# Editing a nanobody against a GYD domain-containing protein

How do you cover a patch of protein that is part oily and part polar? The site in question, on a GYD domain-containing protein from Chloroflexota, spans helix and strand and mixes leucine and phenylalanine side chains with an amide, a carboxylate and backbone groups. Burying nonpolar surface releases water, but a polar group buried along with it needs a new partner.

Target sequence: MKHMAILTHGPETCAAAIAEIGDKANSALAQLEVGSEKNGVTIEGFWVDPPGHQFYLLADAPNAHAVSQLTVELQLFHWNTVDIHAVITVEEARSLIAH

Starting nanobody: QVQLQESGGGLVQAGGSLRLSCAASGSTSDILVRGWYRQAPGKEREFVAGIFLSFQTKYADSVKGRFTISRDNAKNTVYLQMNSLKPEDTAVYYCAVSTNFLPFYYNIVGDPLYYWGQGTQVTVSS

Backbone model:
């Protein structure tokens, strides 16, 4: 099932401005592919919104807890608010309302 | 420590194709950004293409639709497929990698976090 995870941080925890936070972000990203496999998560996309202080992760996972656990293991949870949304395609939504 | 070994440069006629390769060795597990830059005689080094992990690619406007960056994780190798080559593509092409994601998103001039290859000459004749 597809999930959109939105990770939000503030200017005071910006990876671009603060070297210690940048090191945490780079370390998390270096672990992302291995950690996703370990947690049954397939990463389908990853985006950075530098002005918005946000990361966007599109993941296929069994549930939102698998995505949440990944963010904890990568130590992203400590400096980001993590919002996880189960999402479907427009085609999948049409299939639900066909009945 | 990361070492880069470039290959695939050479002389080609306009409209032709080349594929550049850059093999990385050493401490490669922390590499987040891989890319290609080029420098023509009398010009500054300019960005050509970049790839962030397996997720996103970027291209200079001058090469969009003609060049394709890709990577082979098993070989720790990044490629630049260059099609429809023009004489203005003549330059020394440099492989670059970073353990920092910022250069990919902020395009910071003179980024100190890149490791650089020695360069490979590409010459496109008319």
């Amino acid at each position: 099932m597809k999930h959109m995870a939105i990770l939000t941080h503030g200017p005071e925890t910006c990876a671009a401005a603060i070297a210690e936070i940048g090191d945490k972000a780079n370390s998390a990203l270096a672990q992302l592919e291995v950690g996703s496999e370990k947690n049954g998560v397939t990463i389908e996309g990853f985006w950075v919104d530098p002005p918005g202080h946000q990361f966007y992760l599109l993941a296929d996972a069994p549930n939102a807890h698998a995505v949440s656990q990944l963010t904890v293991e990568l130590q992203l949870f400590h400096w980001n608010t993590v919002d996880i949304h189960a999402v479907i395609t427009v085609e999948e939504a049409r299939s639900l309302i066909a009945h | 420590q990361v070492q880069l070994q470039e290959s695939g440069g050479g002389l080609v006629q306009a409209g032709g194709s080349l594929r550049l390769s850059c093999a990385a060795s050493g401490s490669t597990s922390d590499i987040l950004v891989r890319g290609w830059y080029r420098q023509a005689p009398g010009k500054e080094r300019e960005f050509v293409a970049g790839i962030f992990l397996s997720f996103q690619t970027k291209y200079a406007d001058s090469v969009k639709g003609r060049f394709t960056i890709s990577r082979d994780n098993a070989k720790n190798t990044v490629y630049l497929q260059m099609n429809s080559l023009k004489p203005e593509d003549t330059a020394v092409y440099y492989c670059a990698v970073s353990t920092n994601f910022l250069p990919f998103y902020y395009n910071i001039v003179g980024d100190p976090l890149y490791y650089w290859g020695q360069g490979t000459q590409v010459t496109v004749s008319s």

Residues are numbered sequentially along each chain, not by an antibody scheme. All structures and binding effects here are computed, not measured. Each variant is built on and compared with the template, the best design so far.

## S29R + F101L

Binder S29, in CDR1, grazes target A30. F101, in CDR3, nestles among target A15, A25, L29, V48 and F55, and its backbone hydrogen-bonds to N26. S29R + F101L yields a binder predicted to grip far less firmly than the template. No reliable pose emerges. Leucine may underfill the ring's space, though arginine could also be responsible.

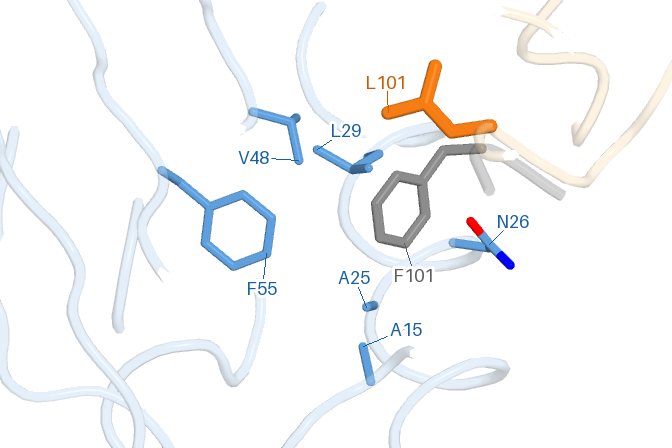
F101L beside target A25, L29, V48 and F55, with the old side chain gray, the new one orange and target residues blue. These views use one predicted model apiece and draw its polar contacts as dashes; some don't hold up in repeat predictions, and the text doesn't count them.

## L53F

Binder L53, in CDR2, brushes target L29 and E33. In the model, L53F seems to diminish affinity sharply. The complex has no convincing arrangement, so even this lightly touching position appears particular about shape.

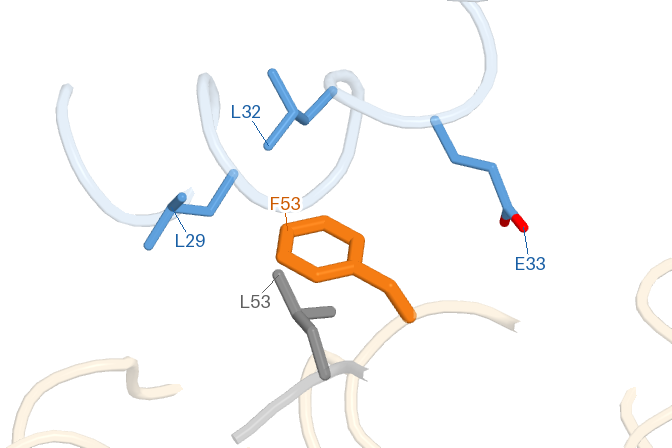
L53F near target L29, L32 and E33.

## L32I + L53F

The same CDR2 edit now accompanies one at binder L32, which lies against target N26, L29 and A30. The prediction for L32I + L53F: a much worse binder. The pose is again uncertain. Since L53F does that alone, we learn only that isoleucine does not rescue it.

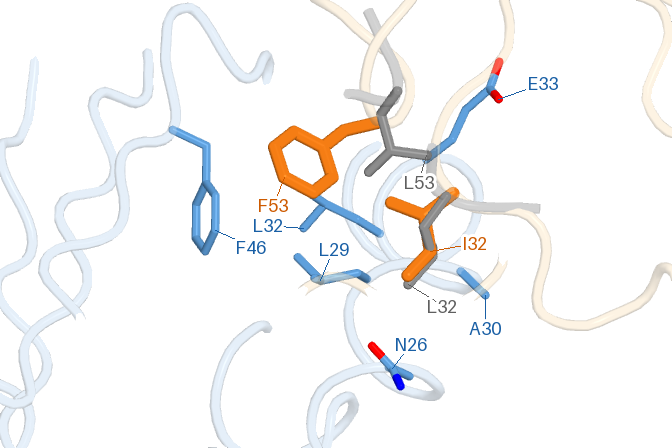
L32I and L53F with target N26, L29, A30 and E33.

## Y105F + Y106M

In CDR3, Y105 rests on target V48 and Y106 on P50. Under Y105F + Y106M, predicted binding is better, and this becomes the template. F105 touches target F46 as well as V48, M106 keeps P50, and binder L53 now meets target L32. Less polar side chains may settle more easily on this oily surface, but the two edits' contributions are not separated.

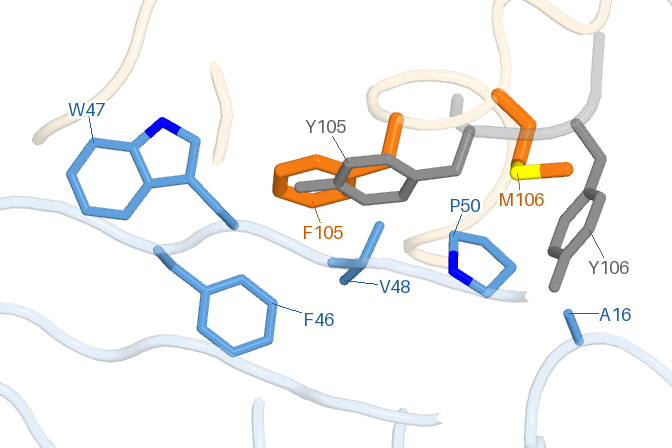
Y105F and Y106M with target F46, V48 and P50.

## V33I + F55I

Binder V33, in CDR1, has no steady target contact, while binder F55, in CDR2, covers target L32, I43 and G45. Probably, V33I + F55I leaves the binder holding more tightly, and both edits are carried forward. I55 keeps I43 and G45 but loses L32, and I33 still makes no lasting contact. The contacts do not explain the gain; a subtler fit or better loop support is possible.

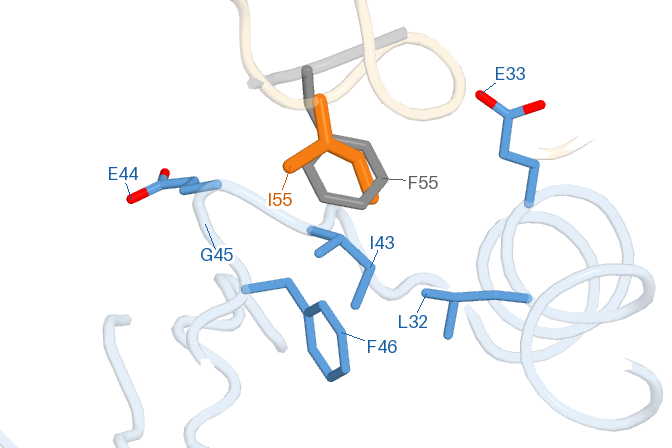
F55I beside target L32, I43 and G45.

## F105Y + V109P

Binder F105 sits on target F46 and V48, and V109, also in CDR3, makes no consistent contact. In the F105Y + V109P variant, the predicted hold is about the same, so the template stays. Y105 keeps both contacts and adds a hydrogen bond to the F46 backbone, while P109 remains uninvolved. The bond may only repay the cost of shedding water, or proline may offset it.

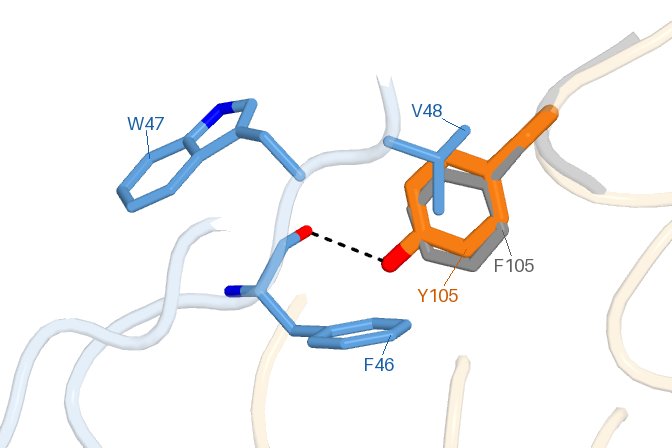
F105Y with target F46, W47 and V48.

## I55T + F105L

Binder I55 leans on target I43 and G45, and F105 on F46 and V48. I55T + F105L gives a binder expected to grip much less firmly. The model cannot place it with confidence. Both edits shrink nonpolar side chains, so two patches may weaken at once, although either might be enough.

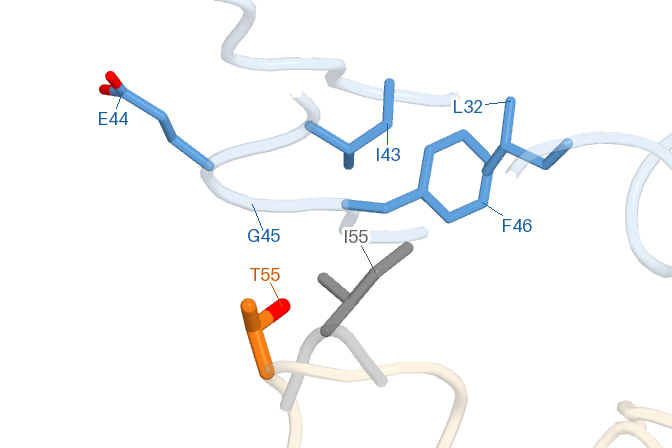
I55T near target I43, G45 and F46.

## F52Y + L53R

In CDR2, F52 bridges target L29 and F46, and L53 lies against target L32 and E33. F52Y + L53R seems to cut predicted affinity steeply. No dependable pose remains. Arginine could in principle pair with E33, but a charge and a hydroxyl may be hard to accommodate among nonpolar neighbors.

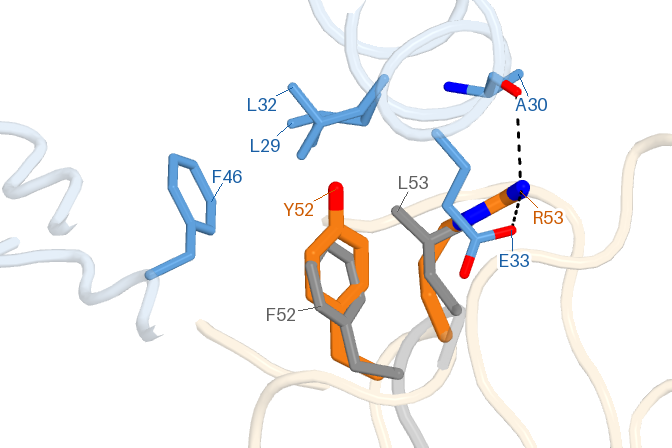
F52Y and L53R with target L29, L32, E33 and F46.

## L53G + S54G

Next to L53 and its contacts with target L32 and E33, binder S54 hydrogen-bonds to E33 through both side chain and backbone. L53G + S54G: a far worse binder, by prediction. Its placement is unresolved. Two glycines remove the leucine's bulk and the serine's hydroxyl, and probably loosen the loop too.

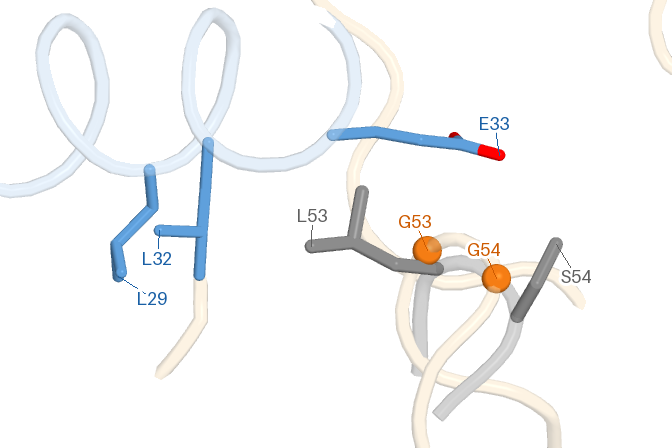
L53G and S54G near target L29, L32 and E33.

## N100D + F105P

Binder N100, in CDR3, only skims target N26, while F105 covers F46 and V48. Under N100D + F105P, modelled binding is worse. D100 still skims N26, but P105 has no steady contact, and binder F101 gains target F46 while losing A15. Losing the ring at 105 is a plausible cause, though the new charge may contribute.

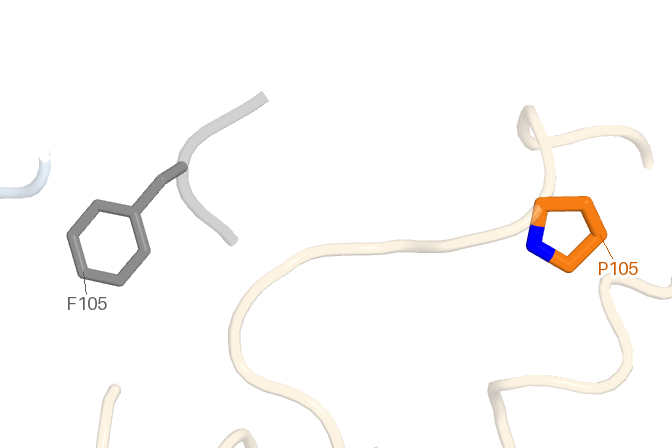
F105P, with the old binder laid onto the new pose and no target residue close enough to draw.

## I55K + N100T

Binder I55 contacts target I43 and G45, and N100 sits at the fringe of N26. Probably, I55K + N100T leaves the binder attached far less tightly. There is no trustworthy pose. Lysine would bring a charge to a nonpolar contact, but threonine's effect on CDR3 cannot be excluded.

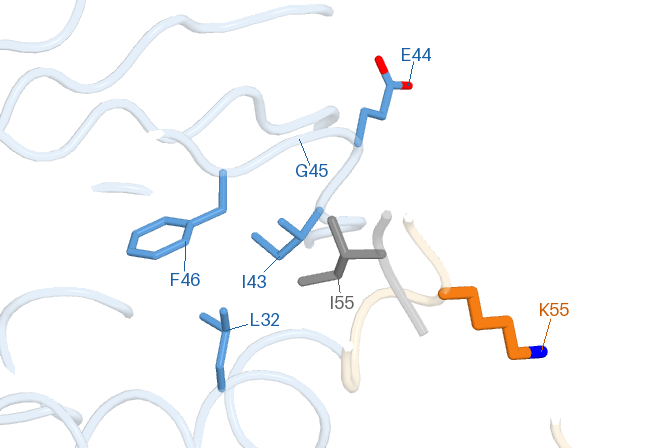
I55K near target I43, E44 and G45, with the variant laid onto the earlier design's pose.

## F52Y + Q56K

Binder F52 touches target L29 and F46, and Q56, also in CDR2, hydrogen-bonds to the F46 backbone. In the F52Y + Q56K variant, the computed hold is much weaker. No clear binding mode appears. Lysine cannot both donate and accept hydrogen bonds as glutamine does. F52Y is also suspect after two poor showings, though neither isolates it.

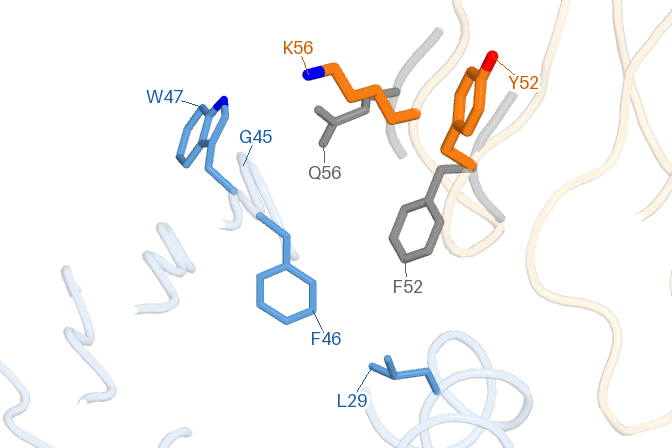
F52Y and Q56K with target L29, G45 and F46.

## F101T

Binder F101 occupies the pocket lined by target A15, A25, L29, V48 and F55. F101T produces a binder predicted to grip far more loosely. The model finds no firm placement. This time the edit stands alone, suggesting that small, polar threonine cannot replace the ring's broad contact.

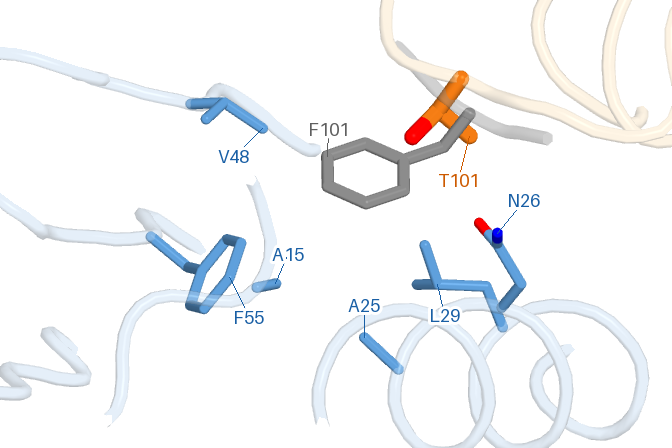
F101T among target A15, A25, L29, V48 and F55.

## S29I + F52V

Binder S29 lightly meets target A30, while F52 spans target L29 and F46. S29I + F52V seems to lower computed affinity greatly. The pose is uncertain. Valine is probably too short to reach both of the ring's partners, although the CDR1 edit clouds that reading.

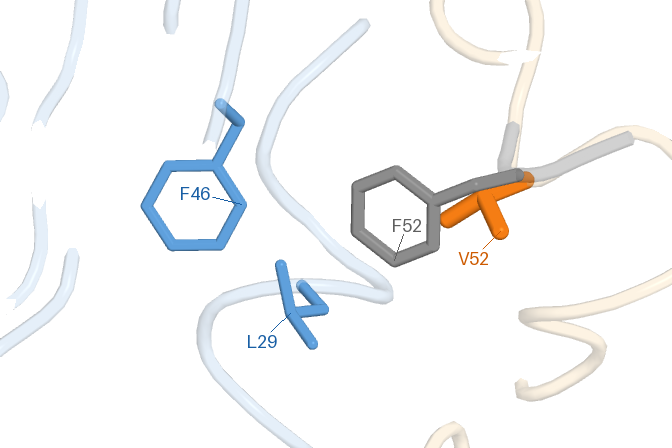
F52V with target L29 and F46.

## L53N

Binder L53 rests against target L32 and E33. The forecast for L53N: a much worse binder. Here a pose is available: N53 keeps E33 and hydrogen-bonds to the backbone of target L29, but loses L32. The new bond apparently cannot make up for leucine's nonpolar fit. Together with L53F, this suggests that both shape and polarity matter.

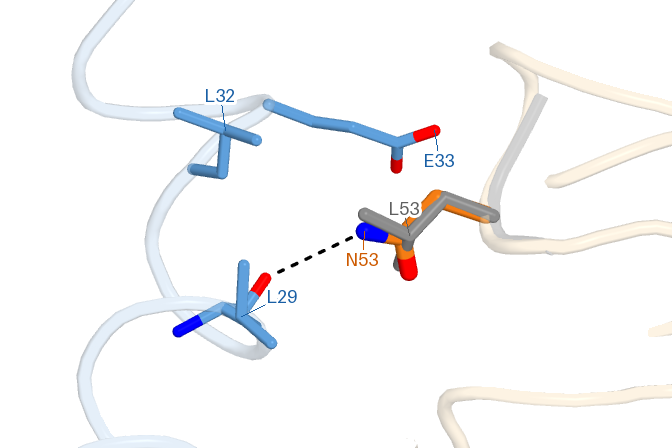
L53N beside target L29, L32 and E33.

## D30F + L53W

Binder D30, in CDR1, just reaches target A30, and L53 adjoins target L32 and E33. Under D30F + L53W, expected binding is far worse. No credible pose results. Tryptophan may crowd the helix, consistent with the L53F result, but D30F has no separate test.

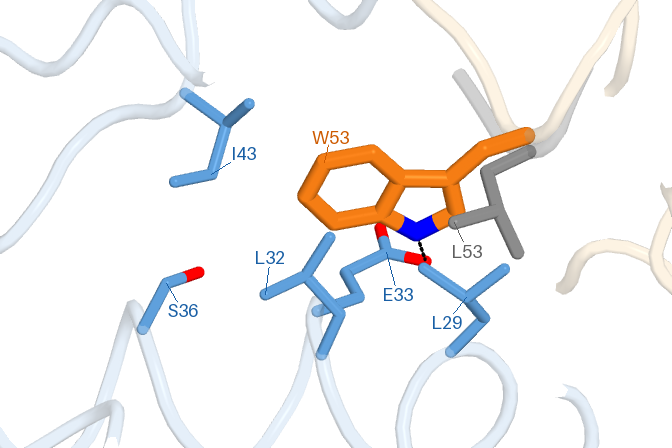
L53W near target L32, E33, S36 and I43.

## F101Y

Binder F101 contacts target A15, A25, L29, V48 and F55, with its backbone bonded to N26. Probably, F101Y leaves the binder clinging more tightly, and it becomes the template. Y101 keeps the backbone bond and every contact but A15. Retaining the ring likely preserves the fit that threonine cannot offer. The hydroxyl has no identified hydrogen-bond partner on the target, so the gain itself is unexplained.

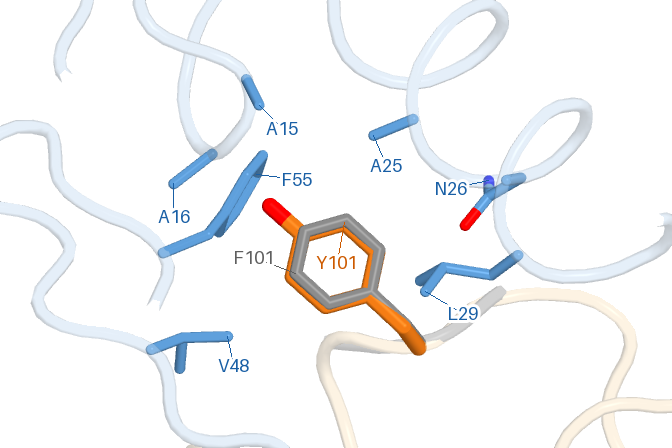
F101Y among target A25, N26, L29, V48 and F55.

## L32M + Q56M

Binder L32 lies along target N26, L29 and A30, and Q56 bonds to the F46 backbone. In the L32M + Q56M variant, the predicted hold is far weaker. The binder has no well-defined pose. Methionine cannot reproduce glutamine's amide hydrogen bonding and is floppier than leucine; either change could matter.

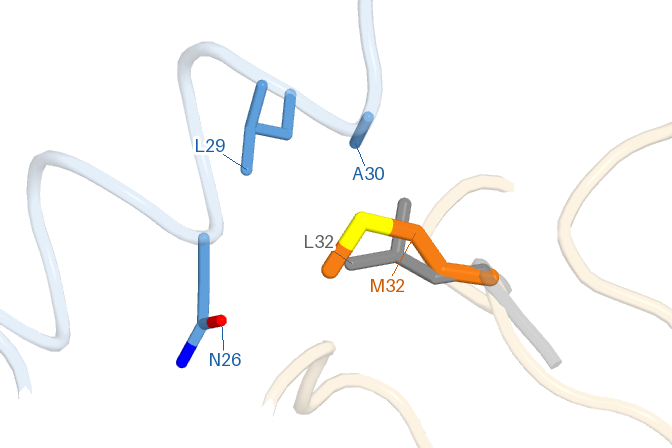
L32M beside target N26, L29 and A30.

## What this target wants from a binder

The best design carries V33I + F55I + F101Y + Y105F + Y106M. It is predicted to bind far better than the starting nanobody, with a confidently modelled interface.

Final sequence: QVQLQESGGGLVQAGGSLRLSCAASGSTSDILIRGWYRQAPGKEREFVAGIFLSIQTKYADSVKGRFTISRDNAKNTVYLQMNSLKPEDTAVYYCAVSTNYLPFFMNIVGDPLYYWGQGTQVTVSS

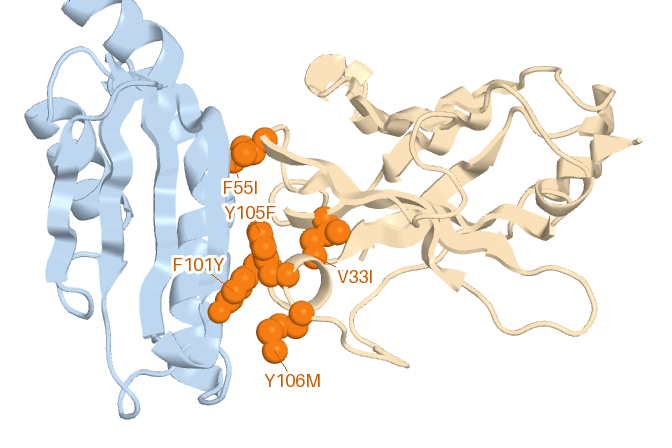
The final complex, with the target pale blue, the binder pale orange and side chains that differ from the start as orange spheres.

The predictions favor an aromatic anchor at binder position 101, preferably tyrosine, against target A25, L29, V48 and F55, with its backbone bonded to N26. Two more rings flank it: binder F52 on target L29 and F46, and phenylalanine or perhaps tyrosine at 105 on F46 and V48.

Around these, they favor medium-sized nonpolar side chains: binder L53 on target L32 and E33, I55 on I43 and G45, L32 along the helix, M106 on P50 and the unedited L102 on A16. Binder S54 and Q56 supply hydrogen bonds to target E33 and the F46 backbone. Support for most of these choices comes from contacts and paired edits, so it is less direct than at 53 and 101.

The clearest things to avoid are threonine at 101 and either phenylalanine or asparagine at 53. Variants that remove the rings at 52 or 105, put charge into CDR2 or replace its hydrogen-bonding residues also fare poorly, always alongside another edit. In these predictions, an extra hydrogen bond is no guarantee of improvement, and well-fitted nonpolar contacts appear to be the thing to protect.